The target is a metal-binding protein from Methanococcales.

Target sequence: MNKEQLMELHQFFVHVYRELVPEDYTCPYLELYKKLDVKPHHIHRLKTEQSAAIFLLSACIASYIADNDDMIPKSLSVKLLENALRYLNSRSKNFNDIEKYMELIEKIKDKKRKDRRLEQHHP

Starting nanobody, numbered sequentially along the chain: QVQLVESGGGLVQPGGSLRLSCAASGFSLNNYRTTWVRQAPGKGPEWIADIWLDVPVPRDDSTKGRFTISRDNAKNTLYLQMTSLKPEDTALYYCTAYLVGNNLDEPIKEYRGPGTQVTVSS

Every structure and binding effect described here is a computed prediction, not a measurement.

## Mutant 1

Pro56, in the binder's CDR2, only grazes target Lys107. What does Pro56Gly do to binding?

It is predicted to strengthen binding, and this mutant becomes the parent. Gly56 makes little contact itself, but binder Val57 now rests against target Glu103 and Lys107, and binder Arg33 against target Tyr101. A more flexible backbone may let the neighbors settle closer.

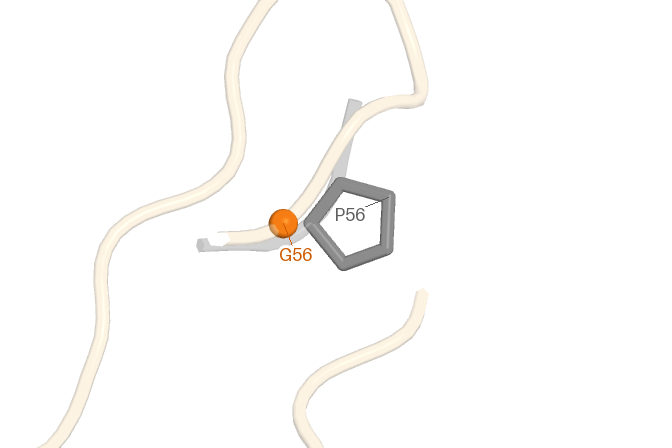
Pro56Gly, with the old side chain in gray and the new in orange; target residues, blue in close-ups, are too distant to be drawn here. Throughout, dashed lines are the polar contacts of just the one model drawn; the description keeps to bonds found in a majority of the models.

## Mutant 2

In CDR3, binder Glu106 makes a backbone hydrogen bond to target Lys34. How does Glu106Val fare?

The predicted effect is strongly negative. No reliable bound structure emerges, so contacts cannot explain it. Possibly valine, which branches next to the backbone, distorts the loop.

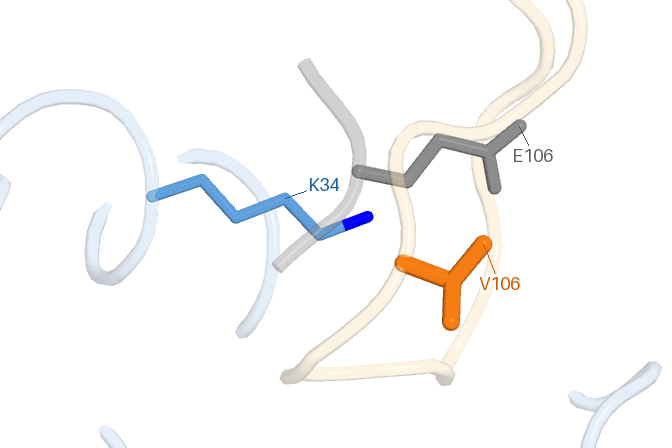
Glu106Val beside target Lys34.

## Mutant 3

Binder Val100 lies against target Leu30, Glu31 and Lys34, and the backbone of binder Gly101 hydrogen-bonds to that lysine. What follows from Val100Thr/Gly101Glu?

The pair is expected to hurt badly, and the binder can no longer be placed with confidence. A polar group at a nonpolar contact or a long side chain replacing glycine could be responsible; this mutant cannot separate them.

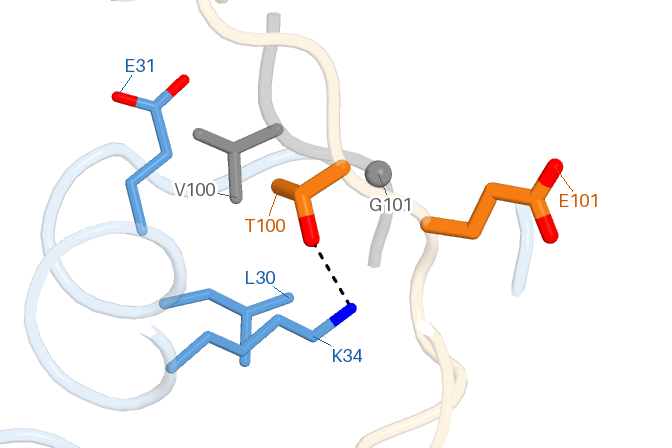
Val100Thr/Gly101Glu with target Leu30, Glu31 and Lys34.

## Mutant 4

Gly101Leu changes only the binder glycine whose backbone bonds to target Lys34. What is the effect?

Binding is predicted to weaken greatly, with no dependable model of the complex. Leucine may be too bulky for this part of the loop.

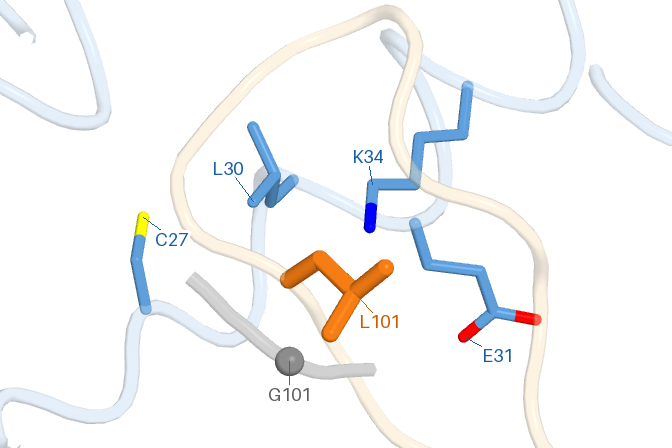
Gly101Leu laid onto the parent's pose, with target Cys27, Leu30, Glu31 and Lys34.

## Mutant 5

Binder Trp52, in CDR2, touches target Pro28, Tyr29, Leu81, Tyr101, Leu104 and Ile108. What happens with Trp52Ala?

The replacement is predicted to weaken binding sharply, leaving the binder's placement uncertain. Alanine is probably too small to cover this hydrophobic patch.

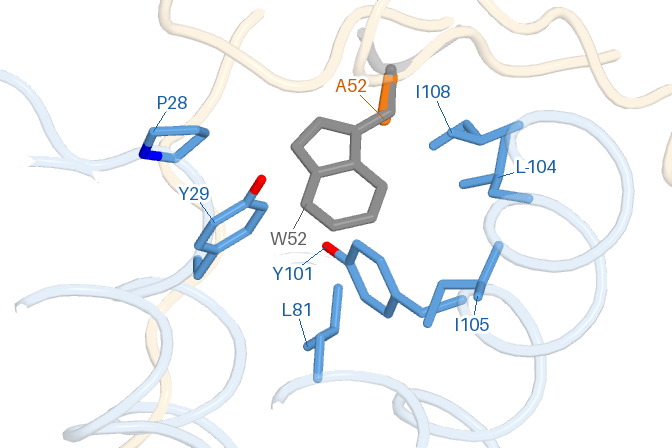
Trp52Ala laid onto the parent's pose, with target residues including Pro28, Tyr101, Leu104 and Ile108.

## Mutant 6

Binder Gly101 still holds target Lys34 through its backbone. Does Gly101Thr help or hurt?

It is expected to help, and Thr101 joins Gly56 in the parent. The backbone bond persists, while binder Leu53 loses target Tyr29 and binder Asn102 loses a backbone bond to target Tyr17. These contacts do not explain the gain; a compact side chain may steady the loop without crowding it.

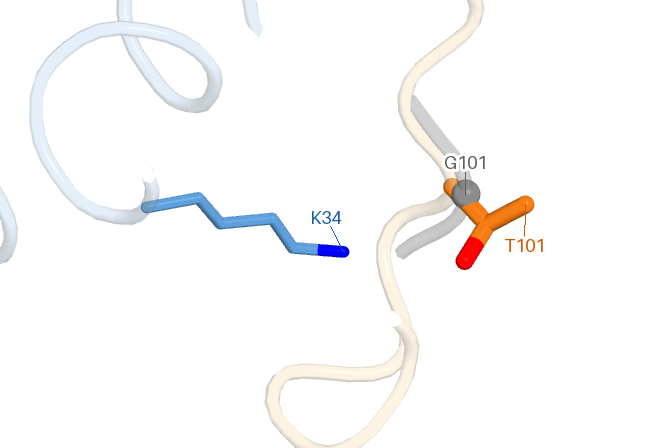
Gly101Thr beside target Lys34.

## Mutant 7

The binder's Leu104, in CDR3, nestles among target Val14, Tyr17, Leu30, Tyr33 and Leu57. How does Leu104Met compare?

Its predicted effect is large and negative. Methionine keeps target Val14, Tyr17 and Tyr33 and adds a backbone hydrogen bond to target Lys39, but loses both leucines. This hydrophobic pocket seems to prefer leucine's forked shape to a flexible, unbranched chain.

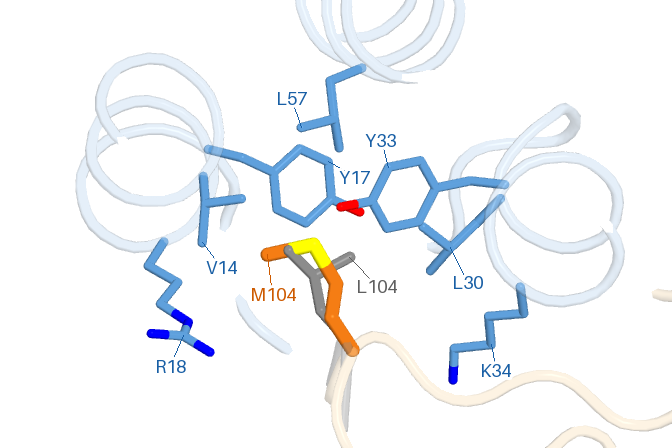
Leu104Met among target Val14, Tyr17, Arg18, Leu30, Tyr33, Lys34 and Leu57.

## Mutant 8

Binder Arg59, in CDR2, leans on target Lys100, hydrogen-bonds to its backbone and forms a salt bridge with target Glu103. What does Arg59Leu do?

It is predicted to weaken binding. Leucine only brushes target Lys100 and can make neither polar interaction, a loss that apparently outweighs some new packing elsewhere in CDR2.

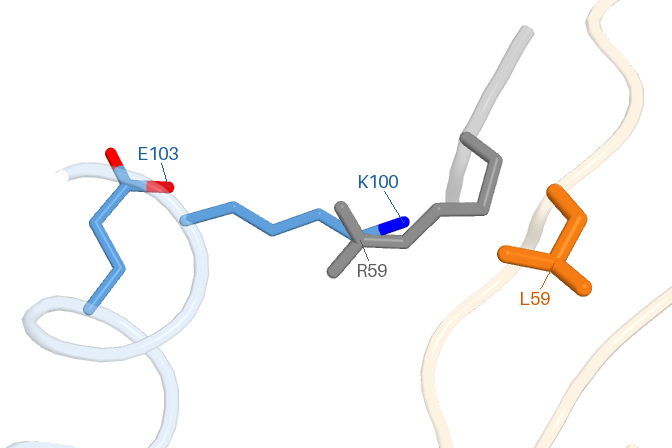
Arg59Leu with target Lys100 and Glu103.

## Mutant 9

Nearby, binder Val57 contacts target Glu103, Leu104 and Lys107. What is the result of Val57Lys?

The predicted effect is negative. Lysine gains a salt bridge to target Glu103 but loses target Lys107, and binder Arg59 gives up its packing and hydrogen bond with target Lys100. The added positive charge may unsettle that arginine, so a new salt bridge need not be a net gain.

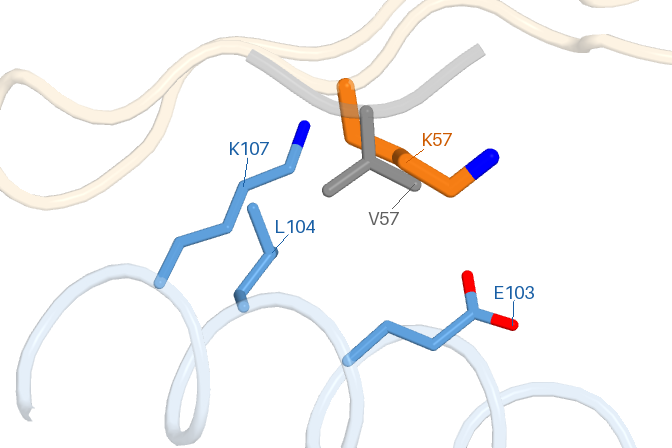
Val57Lys with target Glu103, Leu104 and Lys107.

## Mutant 10

Binder Thr101 makes a backbone hydrogen bond to target Lys34. How does binding respond to Thr101Glu?

It is predicted to weaken a great deal. The backbone bond survives, but no salt bridge to the lysine appears, and binder Arg59 loses its polar links to target Lys100 and Glu103. The local contacts offer no explanation, though glutamate, like leucine, may be too large here.

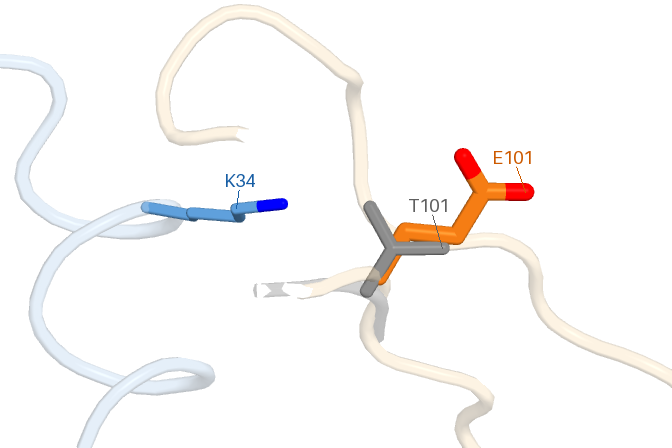
Thr101Glu beside target Lys34.

## Mutant 11

Binder Trp52 now touches target Pro28, Tyr29, Tyr101, Leu104 and Ile108, while the backbone of binder Glu106 bonds to target Lys34. What comes of Trp52Leu/Glu106Ala?

Together they are predicted to strengthen binding, and both pass into the parent. Leu52 retains target Pro28, Leu104 and Ile108, Ala106 keeps the backbone bond, and binder Arg33 gains contact with target Leu104. Leucine seems large enough for the patch and the glutamate side chain dispensable, but neither replacement can be credited alone.

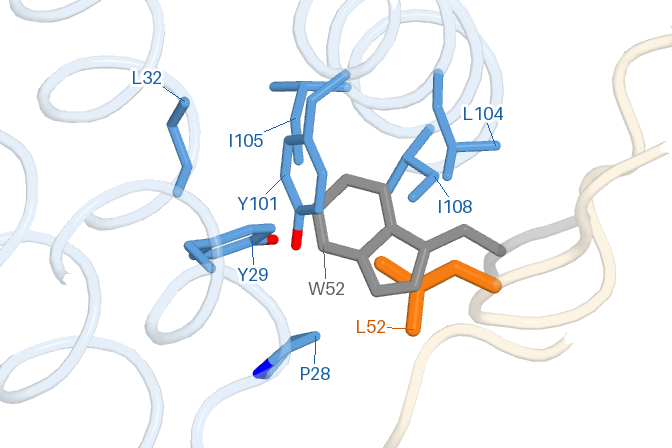
Trp52Leu with target residues including Pro28, Tyr29, Tyr101, Leu104 and Ile108.

## Mutant 12

In CDR1, binder Arg33 forms a salt bridge with target Glu31 and touches target Tyr101 and Leu104, while sitting near the like charge of target Lys35. Which way does Arg33Asn move binding?

It is expected to hurt. Asparagine touches only target Tyr101. Losing the salt bridge and arginine's reach probably costs more than is gained by relieving the repulsion.

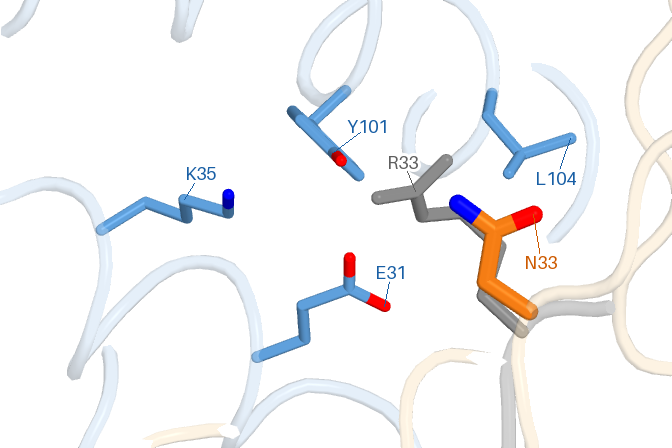
Arg33Asn with target Glu31, Lys35, Tyr101 and Leu104.

## Mutant 13

Binder Tyr32 rests on target Thr26 and hydrogen-bonds to it; binder Ala106 has a backbone bond to target Lys34. What does Tyr32Gln/Ala106Glu do?

The pair is predicted to weaken binding. Gln32 scarcely reaches the threonine, while Glu106 keeps the backbone bond. The cost could come from the lost tyrosine contact, the returning glutamate or both.

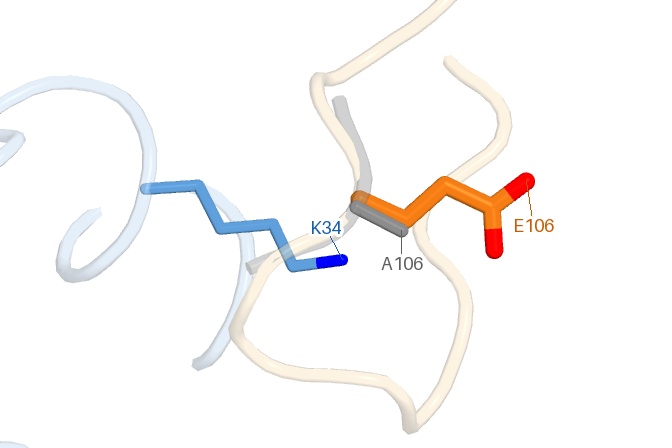
Ala106Glu beside target Lys34.

## Mutant 14

Binder Asp105, in CDR3, forms salt bridges with target Arg18 and Lys39. How does Asp105Gly fare?

It is expected to hurt severely, and no trustworthy bound arrangement is found. Glycine removes the charge that pairs with these basic residues and may also loosen the loop beside binder Leu104.

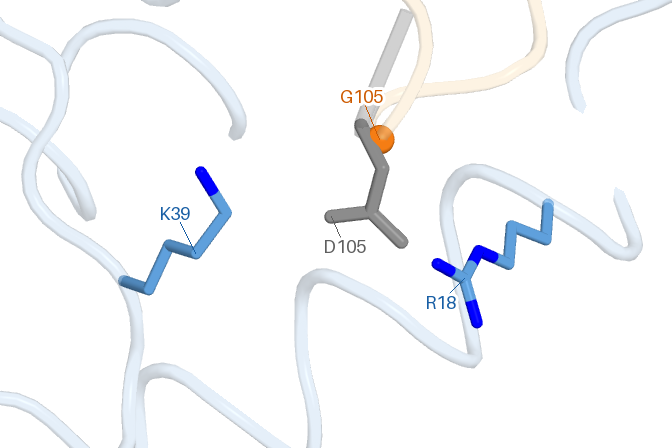
Asp105Gly with target Arg18 and Lys39.

## Mutant 15

Binder Arg33 pairs with target Glu31 and touches target Tyr101 and Leu104. Binder Asn102 hydrogen-bonds to target Tyr17 and the backbone of target Pro22 and Tyr25. What follows from Arg33Tyr/Asn102Leu?

The predicted effect is strongly negative, with no convincing complex. Tyrosine cannot supply the salt bridge, nor leucine's side chain the hydrogen bonds, so either may contribute.

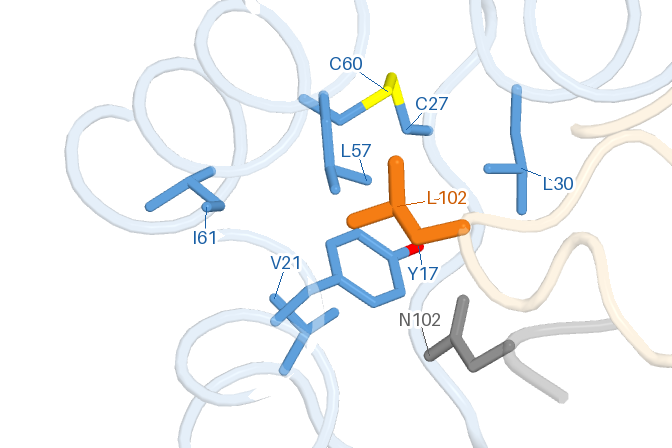
Asn102Leu laid onto the parent's pose, with target residues including Tyr17, Val21, Leu30 and Leu57.

## Mutant 16

Binder Leu52 sits against target Pro28, Leu104 and Ile108. What is the effect of its isomer, in Leu52Ile?

Binding is predicted to weaken greatly. Isoleucine keeps only target Leu104, and binder Arg33 loses target Tyr101 and Leu104. Branching nearer the backbone probably keeps the side chain from spreading across the patch.

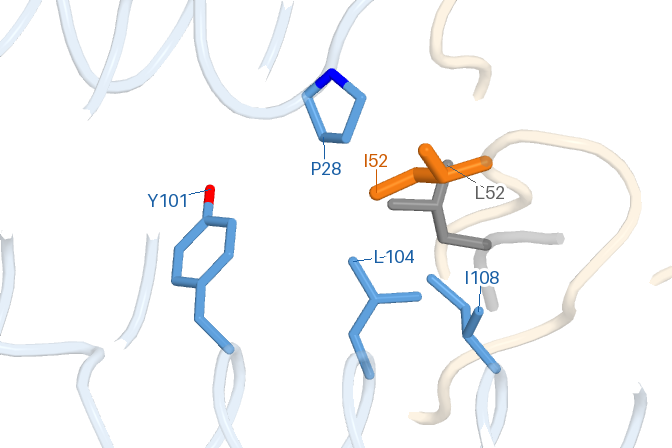
Leu52Ile with target Pro28, Tyr101, Leu104 and Ile108.

## Mutant 17

Binder Tyr32 touches and hydrogen-bonds to target Thr26, and the backbone of binder Thr101 bonds to target Lys34. What happens with Tyr32Ile/Thr101Ser?

The predicted effect is roughly neutral, so the parent stays. Ile32 makes only glancing contact with the threonine, which binder Asn31 now touches, and Ser101 keeps the backbone bond. Both replacements may be tolerated, or their effects may cancel.

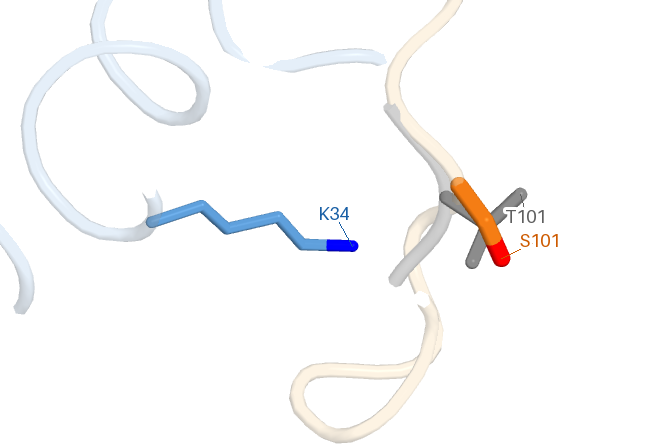
Thr101Ser beside target Lys34.

## What the target wants

The best design is mutant 11, carrying Trp52Leu/Pro56Gly/Gly101Thr/Glu106Ala. It is predicted to bind far more strongly than the starting nanobody, and its interface is modelled with confidence.

Final sequence: QVQLVESGGGLVQPGGSLRLSCAASGFSLNNYRTTWVRQAPGKGPEWIADILLDVGVPRDDSTKGRFTISRDNAKNTLYLQMTSLKPEDTALYYCTAYLVTNNLDAPIKEYRGPGTQVTVSS

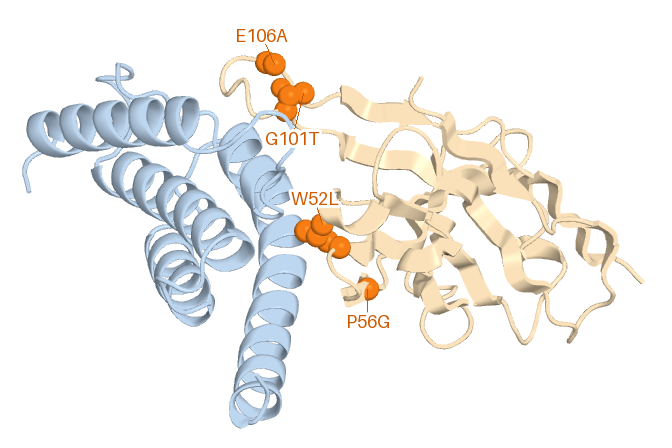
The final complex, with the target pale blue, the binder pale orange and side chains that differ from the start as orange spheres.

In CDR3, the predictions favor leucine at binder position 104, in the pocket of target Val14, Tyr17, Tyr33 and Leu57, and aspartate at 105, facing target Arg18 and Lys39. Binder positions 101, 103 and 106 hold target Lys34 through the backbone, yet side chains still matter: compact threonine is favored at 101, and alanine suits 106. Binder Val100 supplies packing and Asn102 hydrogen bonds, though each is replaced only as part of a pair.

In CDR1 and CDR2, the predictions favor arginines at binder positions 33 and 59, pairing with target Glu31 and Glu103 respectively. They also favor leucine at 52 against target Pro28, Leu104 and Ile108, with glycine at binder position 56 and valine at 57.

They disfavor removing the binder's salt-bridging side chains at 33, 59 or 105, and placing leucine or glutamate at 101, valine at 106, lysine at 57 or alanine at 52. At the hydrophobic contacts, shape appears critical: even isoleucine at 52 or methionine at 104 is predicted to weaken binding greatly.